The binder covers an acidic surface of a DUF4259 domain-containing protein from Streptosporangiaceae, where a partly hydrophobic helical patch lies beside the loop that begins the chain. All structures and binding effects here are computed, not measured, and may be mistaken.

Target: MGAWDLGPFDNDGALDLLGHLDGRADLATALAGALREVLDQDDYVEGPDMAGGVALACLAVARLAGAETVALTDPVAVRWLETNPFEVDEELRGLATGVLDRAADPGDNELYDLWEDAGVLDKWLATLAPYRRALVG

Starting binder: NPFEGLSPAQRRKKLKRGLTKIAFVTMIQLIEFAREYIPSEEERAEAIAAAKSLYRLAMRLIDANV

This is the structural model for those sequences.
Amino acid sequence: MGAWDLGPFDNDGALDLLGHLDGRADLATALAGALREVLDQDDYVEGPDMAGGVALACLAVARLAGAETVALTDPVAVRWLETNPFEVDEELRGLATGVLDRAADPGDNELYDLWEDAGVLDKWLATLAPYRRALVG
Amino acid sequence: NPFEGLSPAQRRKKLKRGLTKIAFVTMIQLIEFAREYIPSEEERAEAIAAAKSLYRLAMRLIDANV
Repeated sequence: MGAWDLGPFDNDGALDLLGHLDGRADLATALAGALREVLDQDDYVEGPDMAGGVALACLAVARLAGAETVALTDPVAVRWLETNPFEVDEELRGLATGVLDRAADPGDNELYDLWEDAGVLDKWLATLAPYRRALVG
Repeated sequence: NPFEGLSPAQRRKKLKRGLTKIAFVTMIQLIEFAREYIPSEEERAEAIAAAKSLYRLAMRLIDANV
């Protein structure tokens, strides 16, 4: 199965965030802030918010580990990384880990529920696995 | 009664989540159908694009009216 509709960048939440962040100064701070906002939701996380957080977490991991390491081939994400330099410090790495863990947690998680109800949860989680493995160093 | 004891705001949120689920599952099923049963690459791509467009329209209508 291709990941074009299941991948972390195949959704409107992801595309909106990449567009809003494109060309900004201090991207590492902007990414950390966005990831922190997702983690600070202490009740139901809505699907677009979770999807956006996953996309940003995956970008941080791709920067840290290299796009080839995580098998990132999405042309929008690859171009975005090429044109938007930033560094991944320990805080940003931890936030990316937290967001990917939150995405995989079934509790109060609309995105998780949607993929589960669609019958493709395992396939969707598999698209995140390279990124999550890269964080377990 | 799935709406019992809910405020009007809570009922709206629960309805939105339910309708979102229906729209999302429908999109995925149409995409899976196209992959499995449409042999022409061009027709398959067109059907998948249509399923995604239908989902986006459904979500705009849900967001605007619920």

Along the binder's first helix, Thr20, Lys21, Phe24, Val25 and Ile28 cover the target's patch of Leu114, Trp115, Asp117 and Ala118, flanked by binder residues Arg17, Ile31 and Arg35. The second helix contributes Lys52 and Arg56. Each candidate makes one or two swaps in the baseline, the best binder so far.

## Candidate 1: E32I

Placed in the baseline, E32I appears unfavorable to predicted binding. Glu32, on the first helix, only grazes the target's Met1, and isoleucine only grazes Val120 instead. The binder shifts, gaining a salt bridge from Arg17 to target Glu46 but losing the one from Arg56 to target Asp12, along with Phe24's contact with target Ala118. These losses may outweigh the gains, and the baseline stays.

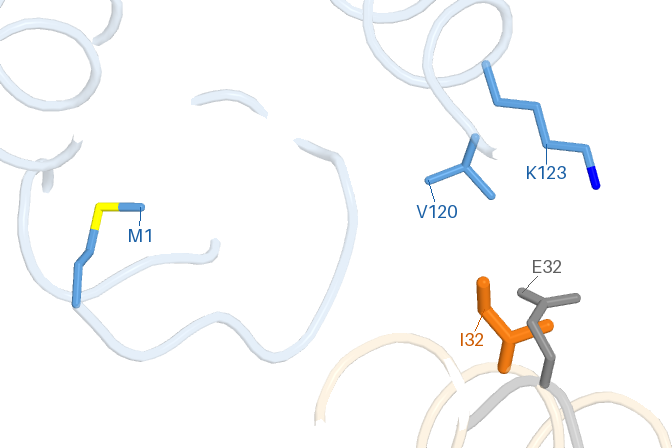
E32I near target Met1, Val120 and Lys123, with the old side chain in gray, the new one in orange and target residues in blue. Each close-up shows one of several predicted models, with close polar atoms joined by dashes; some don't hold up in repeat predictions, and the text doesn't count them.

## Candidate 2: K21I

For K21I, the computed call on binding is strongly unfavorable. Lys21 lies against the target's Leu114 and forms a salt bridge with Asp117. With isoleucine, the binder cannot be placed reliably. A branched hydrocarbon probably makes a poor neighbor for that carboxylate.

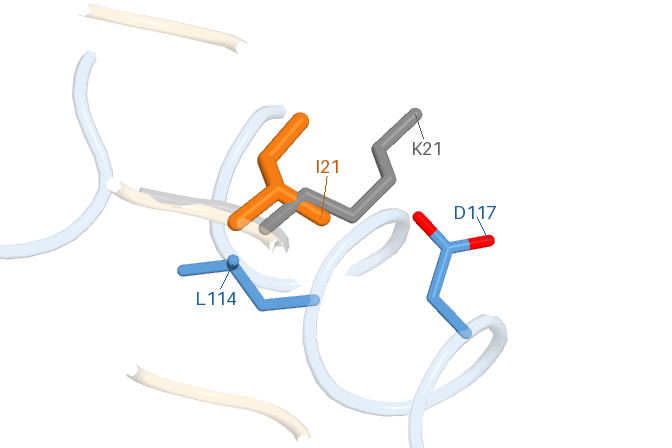
K21I beside target Leu114 and Asp117.

## Candidate 3: F24Y and R56P

Swap in F24Y and R56P, and the predicted result is a much weaker binder. Phe24 rests on the target's Leu114, Trp115 and Ala118, while Arg56 pairs with Asp12. No dependable complex emerges. Tyrosine brings a hydroxyl to a hydrophobic site and proline tends to disrupt helices, so either could be responsible.

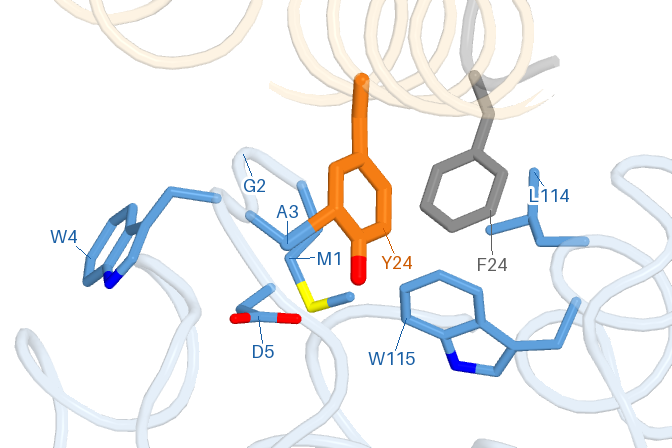
F24Y among target Leu114, Trp115 and the loop from Met1 to Asp5.

## Candidate 4: R17E and V25I

Together, R17E and V25I push predicted binding far downward. Arg17 leans on the target's Tyr44, and Val25 on Asp117 and Ala118, but the candidate's position is uncertain. Negative charge near an acidic surface and extra bulk at 25 are both plausible causes.

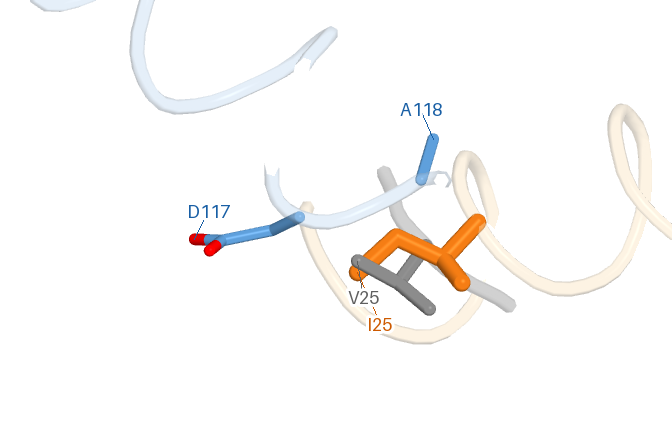
V25I next to target Asp117 and Ala118.

## Candidate 5: R56K

It seems that R56K is highly unfavorable to modelled binding. Lysine keeps the charge with which Arg56 bridges to the target's Asp12, yet the binder finds no convincing placement. Positive charge alone is apparently not enough here.

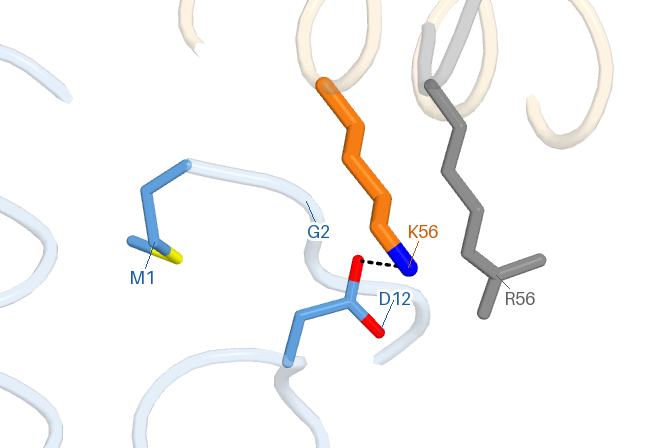
R56K with target Asp12, Met1 and Gly2.

## Candidate 6: R17Q and I28L

Evaluated together, R17Q and I28L are predicted to be very unfavorable. Glutamine removes the charge beside the target's Tyr44, and leucine reshapes the side chain covering Trp115 and Ala118. The complex is too uncertain to show new contacts or assign blame.

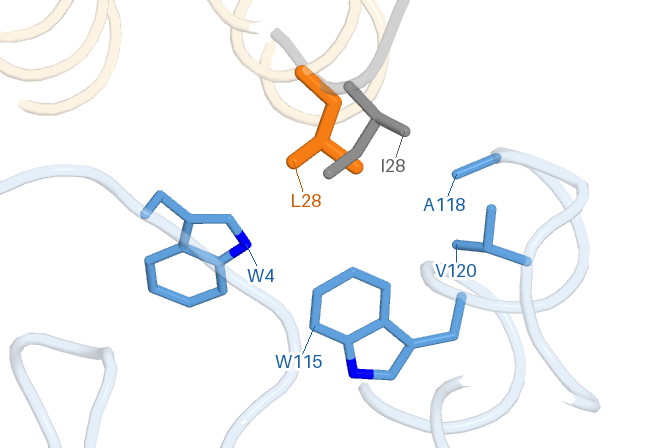
I28L among target Trp4, Trp115, Ala118 and Val120.

## Candidate 7: I28L

Swap in I28L alone, and the binder ends up weaker in the prediction. Leucine keeps the target's Trp115 but loses Ala118. The binder shifts, with Phe24 also leaving Ala118 and, like Met27, meeting target Ala3. Isoleucine's branch near the backbone probably fits better. The milder loss suggests that R17Q added harm in the previous pair.

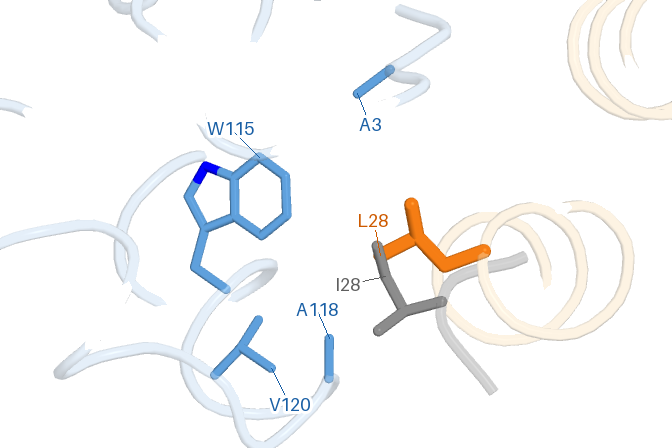
I28L with target Ala3, Trp115, Ala118 and Val120.

## Candidate 8: R17W and R35N

Basically, R17W with R35N drives expected binding sharply down. Arg17 touches the target's Tyr44, while Arg35 touches Met1 and Trp4 and bridges to Asp5. Changing both leaves no trustworthy arrangement, and their effects cannot be separated. The starting design remains the baseline.

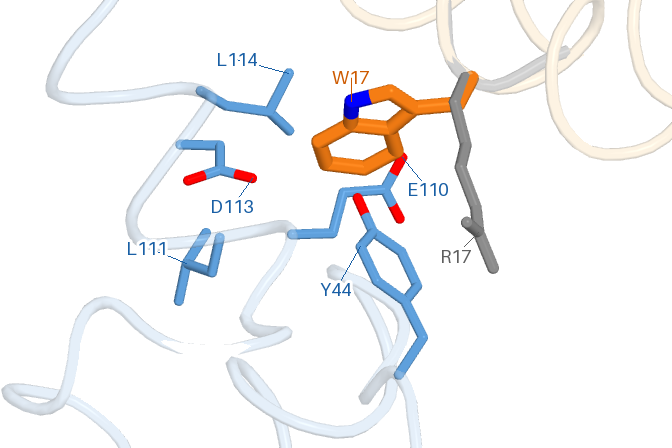
R17W laid onto the baseline's pose, near target Tyr44, Glu110 and Leu114.

## Candidate 9: K21N

In the baseline, K21N looks favorable to predicted binding. Asparagine still touches the target's Leu114 and Asp117, replacing the salt bridge with a hydrogen bond. Elsewhere, binder Gln29 gains a hydrogen bond to the backbone of target Ala118, and binder Glu32 a salt bridge with target Lys123. A short polar side chain may let the helix settle better. This becomes the baseline.

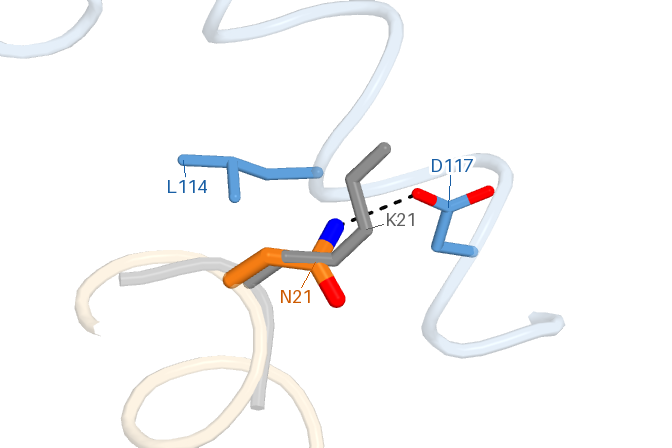
K21N beside target Leu114 and Asp117.

## Candidate 10: R17Y

The predicted verdict on R17Y is strongly unfavorable. An aromatic ring might seem a natural partner for the target's Tyr44, but the binder no longer docks reliably. Every replacement tried for Arg17 removes its positive charge, which may matter on this acidic surface.

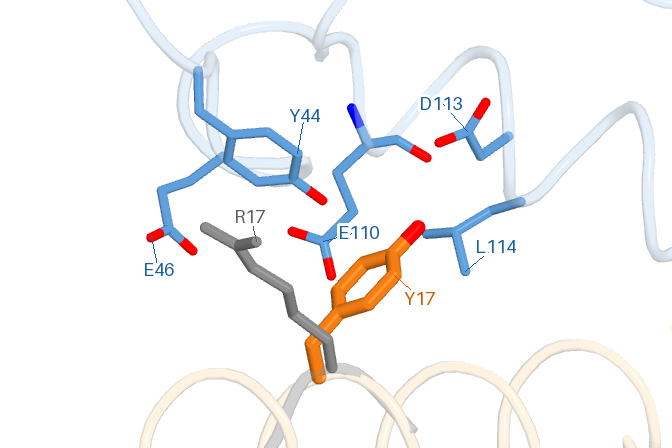
R17Y laid onto the baseline's pose, near target Tyr44, Glu46, Glu110 and Asp113.

## Candidate 11: N21D and R35Y

Swap in N21D and R35Y, and the modelled binder ends up stronger. Asp21 keeps touching the target's Leu114 and Asp117, but trades the hydrogen bond for an encounter between like charges. Tyr35 rests against target Ala3, giving up arginine's contact with Trp4 and salt bridge with Asp5. Binder Gln29 loses its hydrogen bond too. The contacts do not explain the gain, and neither swap can claim it alone. Both enter the baseline.

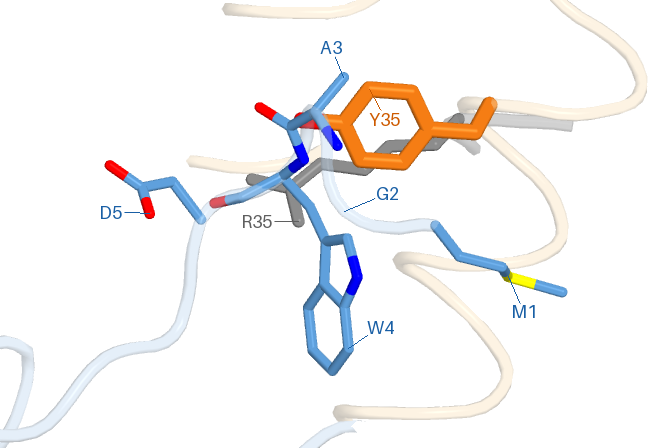
R35Y against the target's loop from Met1 to Asp5.

## Candidate 12: F24N

F24N pushes computed binding steeply downward. A small amide replaces the ring covering the target's Leu114, Trp115 and Ala118, and no credible complex results. The patch probably needs a large nonpolar partner.

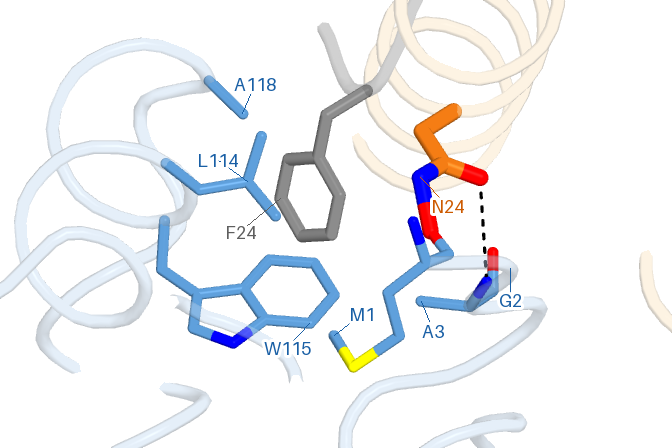
F24N facing target Leu114, Trp115 and Ala118.

## Candidate 13: R56M

It seems that R56M is very unfavorable to predicted binding. In this baseline, Arg56 touches the target's Asp12 without a salt bridge. Methionine offers length but little polarity for that carboxylate, which may be why the binder's placement becomes uncertain.

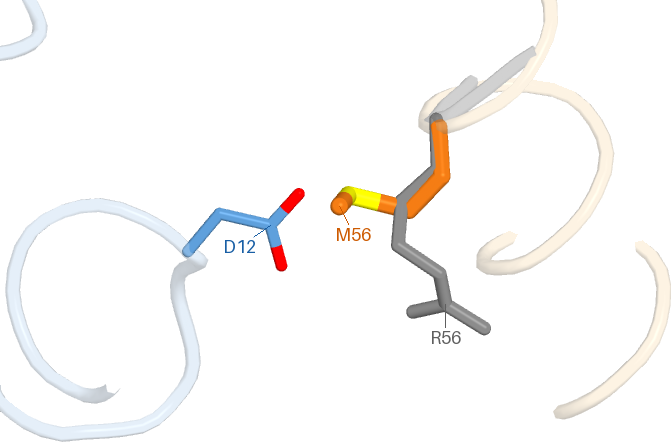
R56M laid onto the baseline's pose, beside target Asp12.

## Candidate 14: R56N

For R56N, the computed call on binding is neutral. Asparagine keeps the contact with the target's Asp12 and adds a hydrogen bond, while binder Lys52 gains a salt bridge with target Asp5 and a hydrogen bond to the backbone of Asp10. Given the results with lysine and methionine, suitable hydrogen-bonding geometry may count for more than charge. The baseline keeps Arg56.

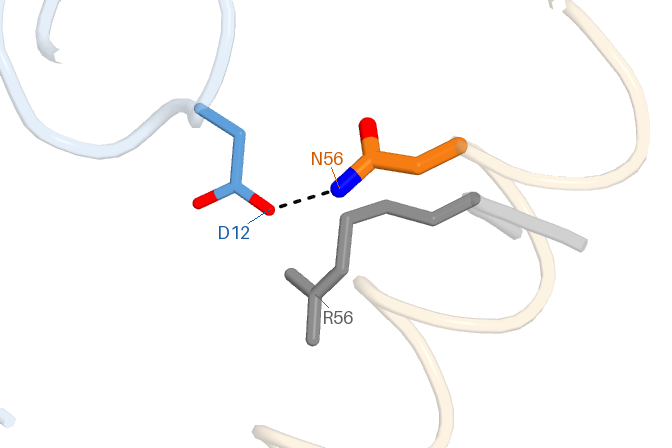
R56N beside target Asp12.

## Candidate 15: E32Q

Swap in E32Q, and a far weaker binder is predicted. Glu32 now lies against the target's Met1, and its neutral counterpart yields no dependable complex. That contact does not explain so large an effect.

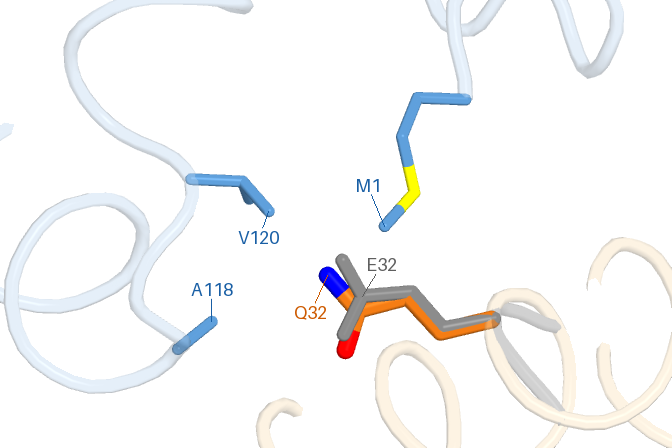
E32Q laid onto the baseline's pose, near target Met1, Ala118 and Val120.

## Candidate 16: E32I

Basically, E32I pushes this baseline's predicted binding upward. Isoleucine leaves the target's Met1 for Trp4, a good hydrophobic partner. Binder Gln29 regains its hydrogen bond to the backbone of target Ala118, Tyr35 reaches target Asp5, and Lys52 bonds to the backbone of target Asp10, although Ile28 loses a contact with target Val120. The same swap hurt the starting design, so its value seems to depend on the changes at 21 and 35, the latter just one helical turn away. It is kept.

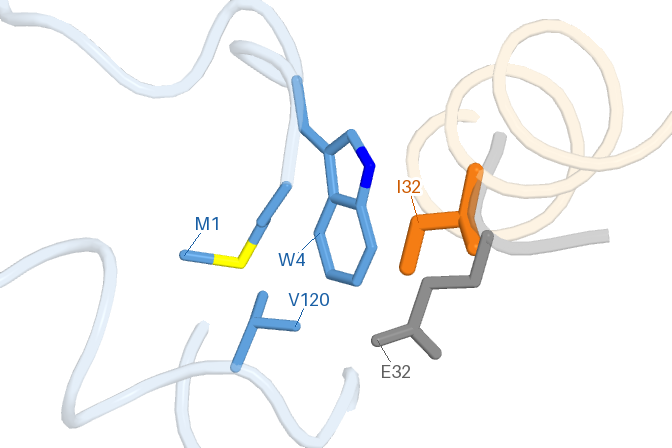
E32I with target Met1, Trp4 and Val120.

## What the target asks of a binder

The best design is candidate 16, which differs from the start by K21D, E32I and R35Y. It is predicted to bind far better, with a confidently modelled interface.

Final binder: NPFEGLSPAQRRKKLKRGLTDIAFVTMIQLIIFAYEYIPSEEERAEAIAAAKSLYRLAMRLIDANV

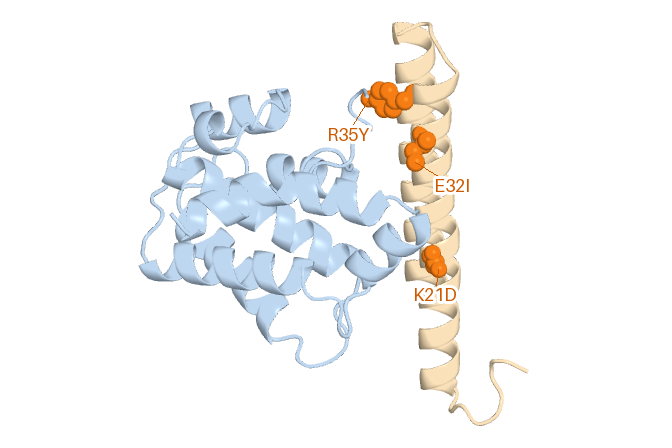
The final complex, with the target in pale blue, the binder in pale orange and side chains that differ from the start as orange spheres.

The predictions favor a hydrophobic center on the binder's first helix, with Phe24 and Ile28 over the target's Trp115 and Ala118, and Thr20 and Val25 alongside. Position 21 does well with a short polar side chain: asparagine, or aspartate when accompanied by Tyr35. In that latter setting, Ile32 is favored against target Trp4, while Tyr35 covers Ala3 through Asp5 and hydrogen-bonds to Asp5.

Around this center, the models favor keeping Arg17 by target Tyr44, and arginine or asparagine at 56 facing Asp12. Binder Gln29 and Lys52 add hydrogen bonds to the target's backbone, though neither was varied.

The predictions argue against tyrosine at 17, isoleucine at 21, asparagine at 24, leucine at 28, glutamine at 32, and lysine or methionine at 56. Even conservative swaps can be costly on this surface, and each is best judged in the design that will carry it.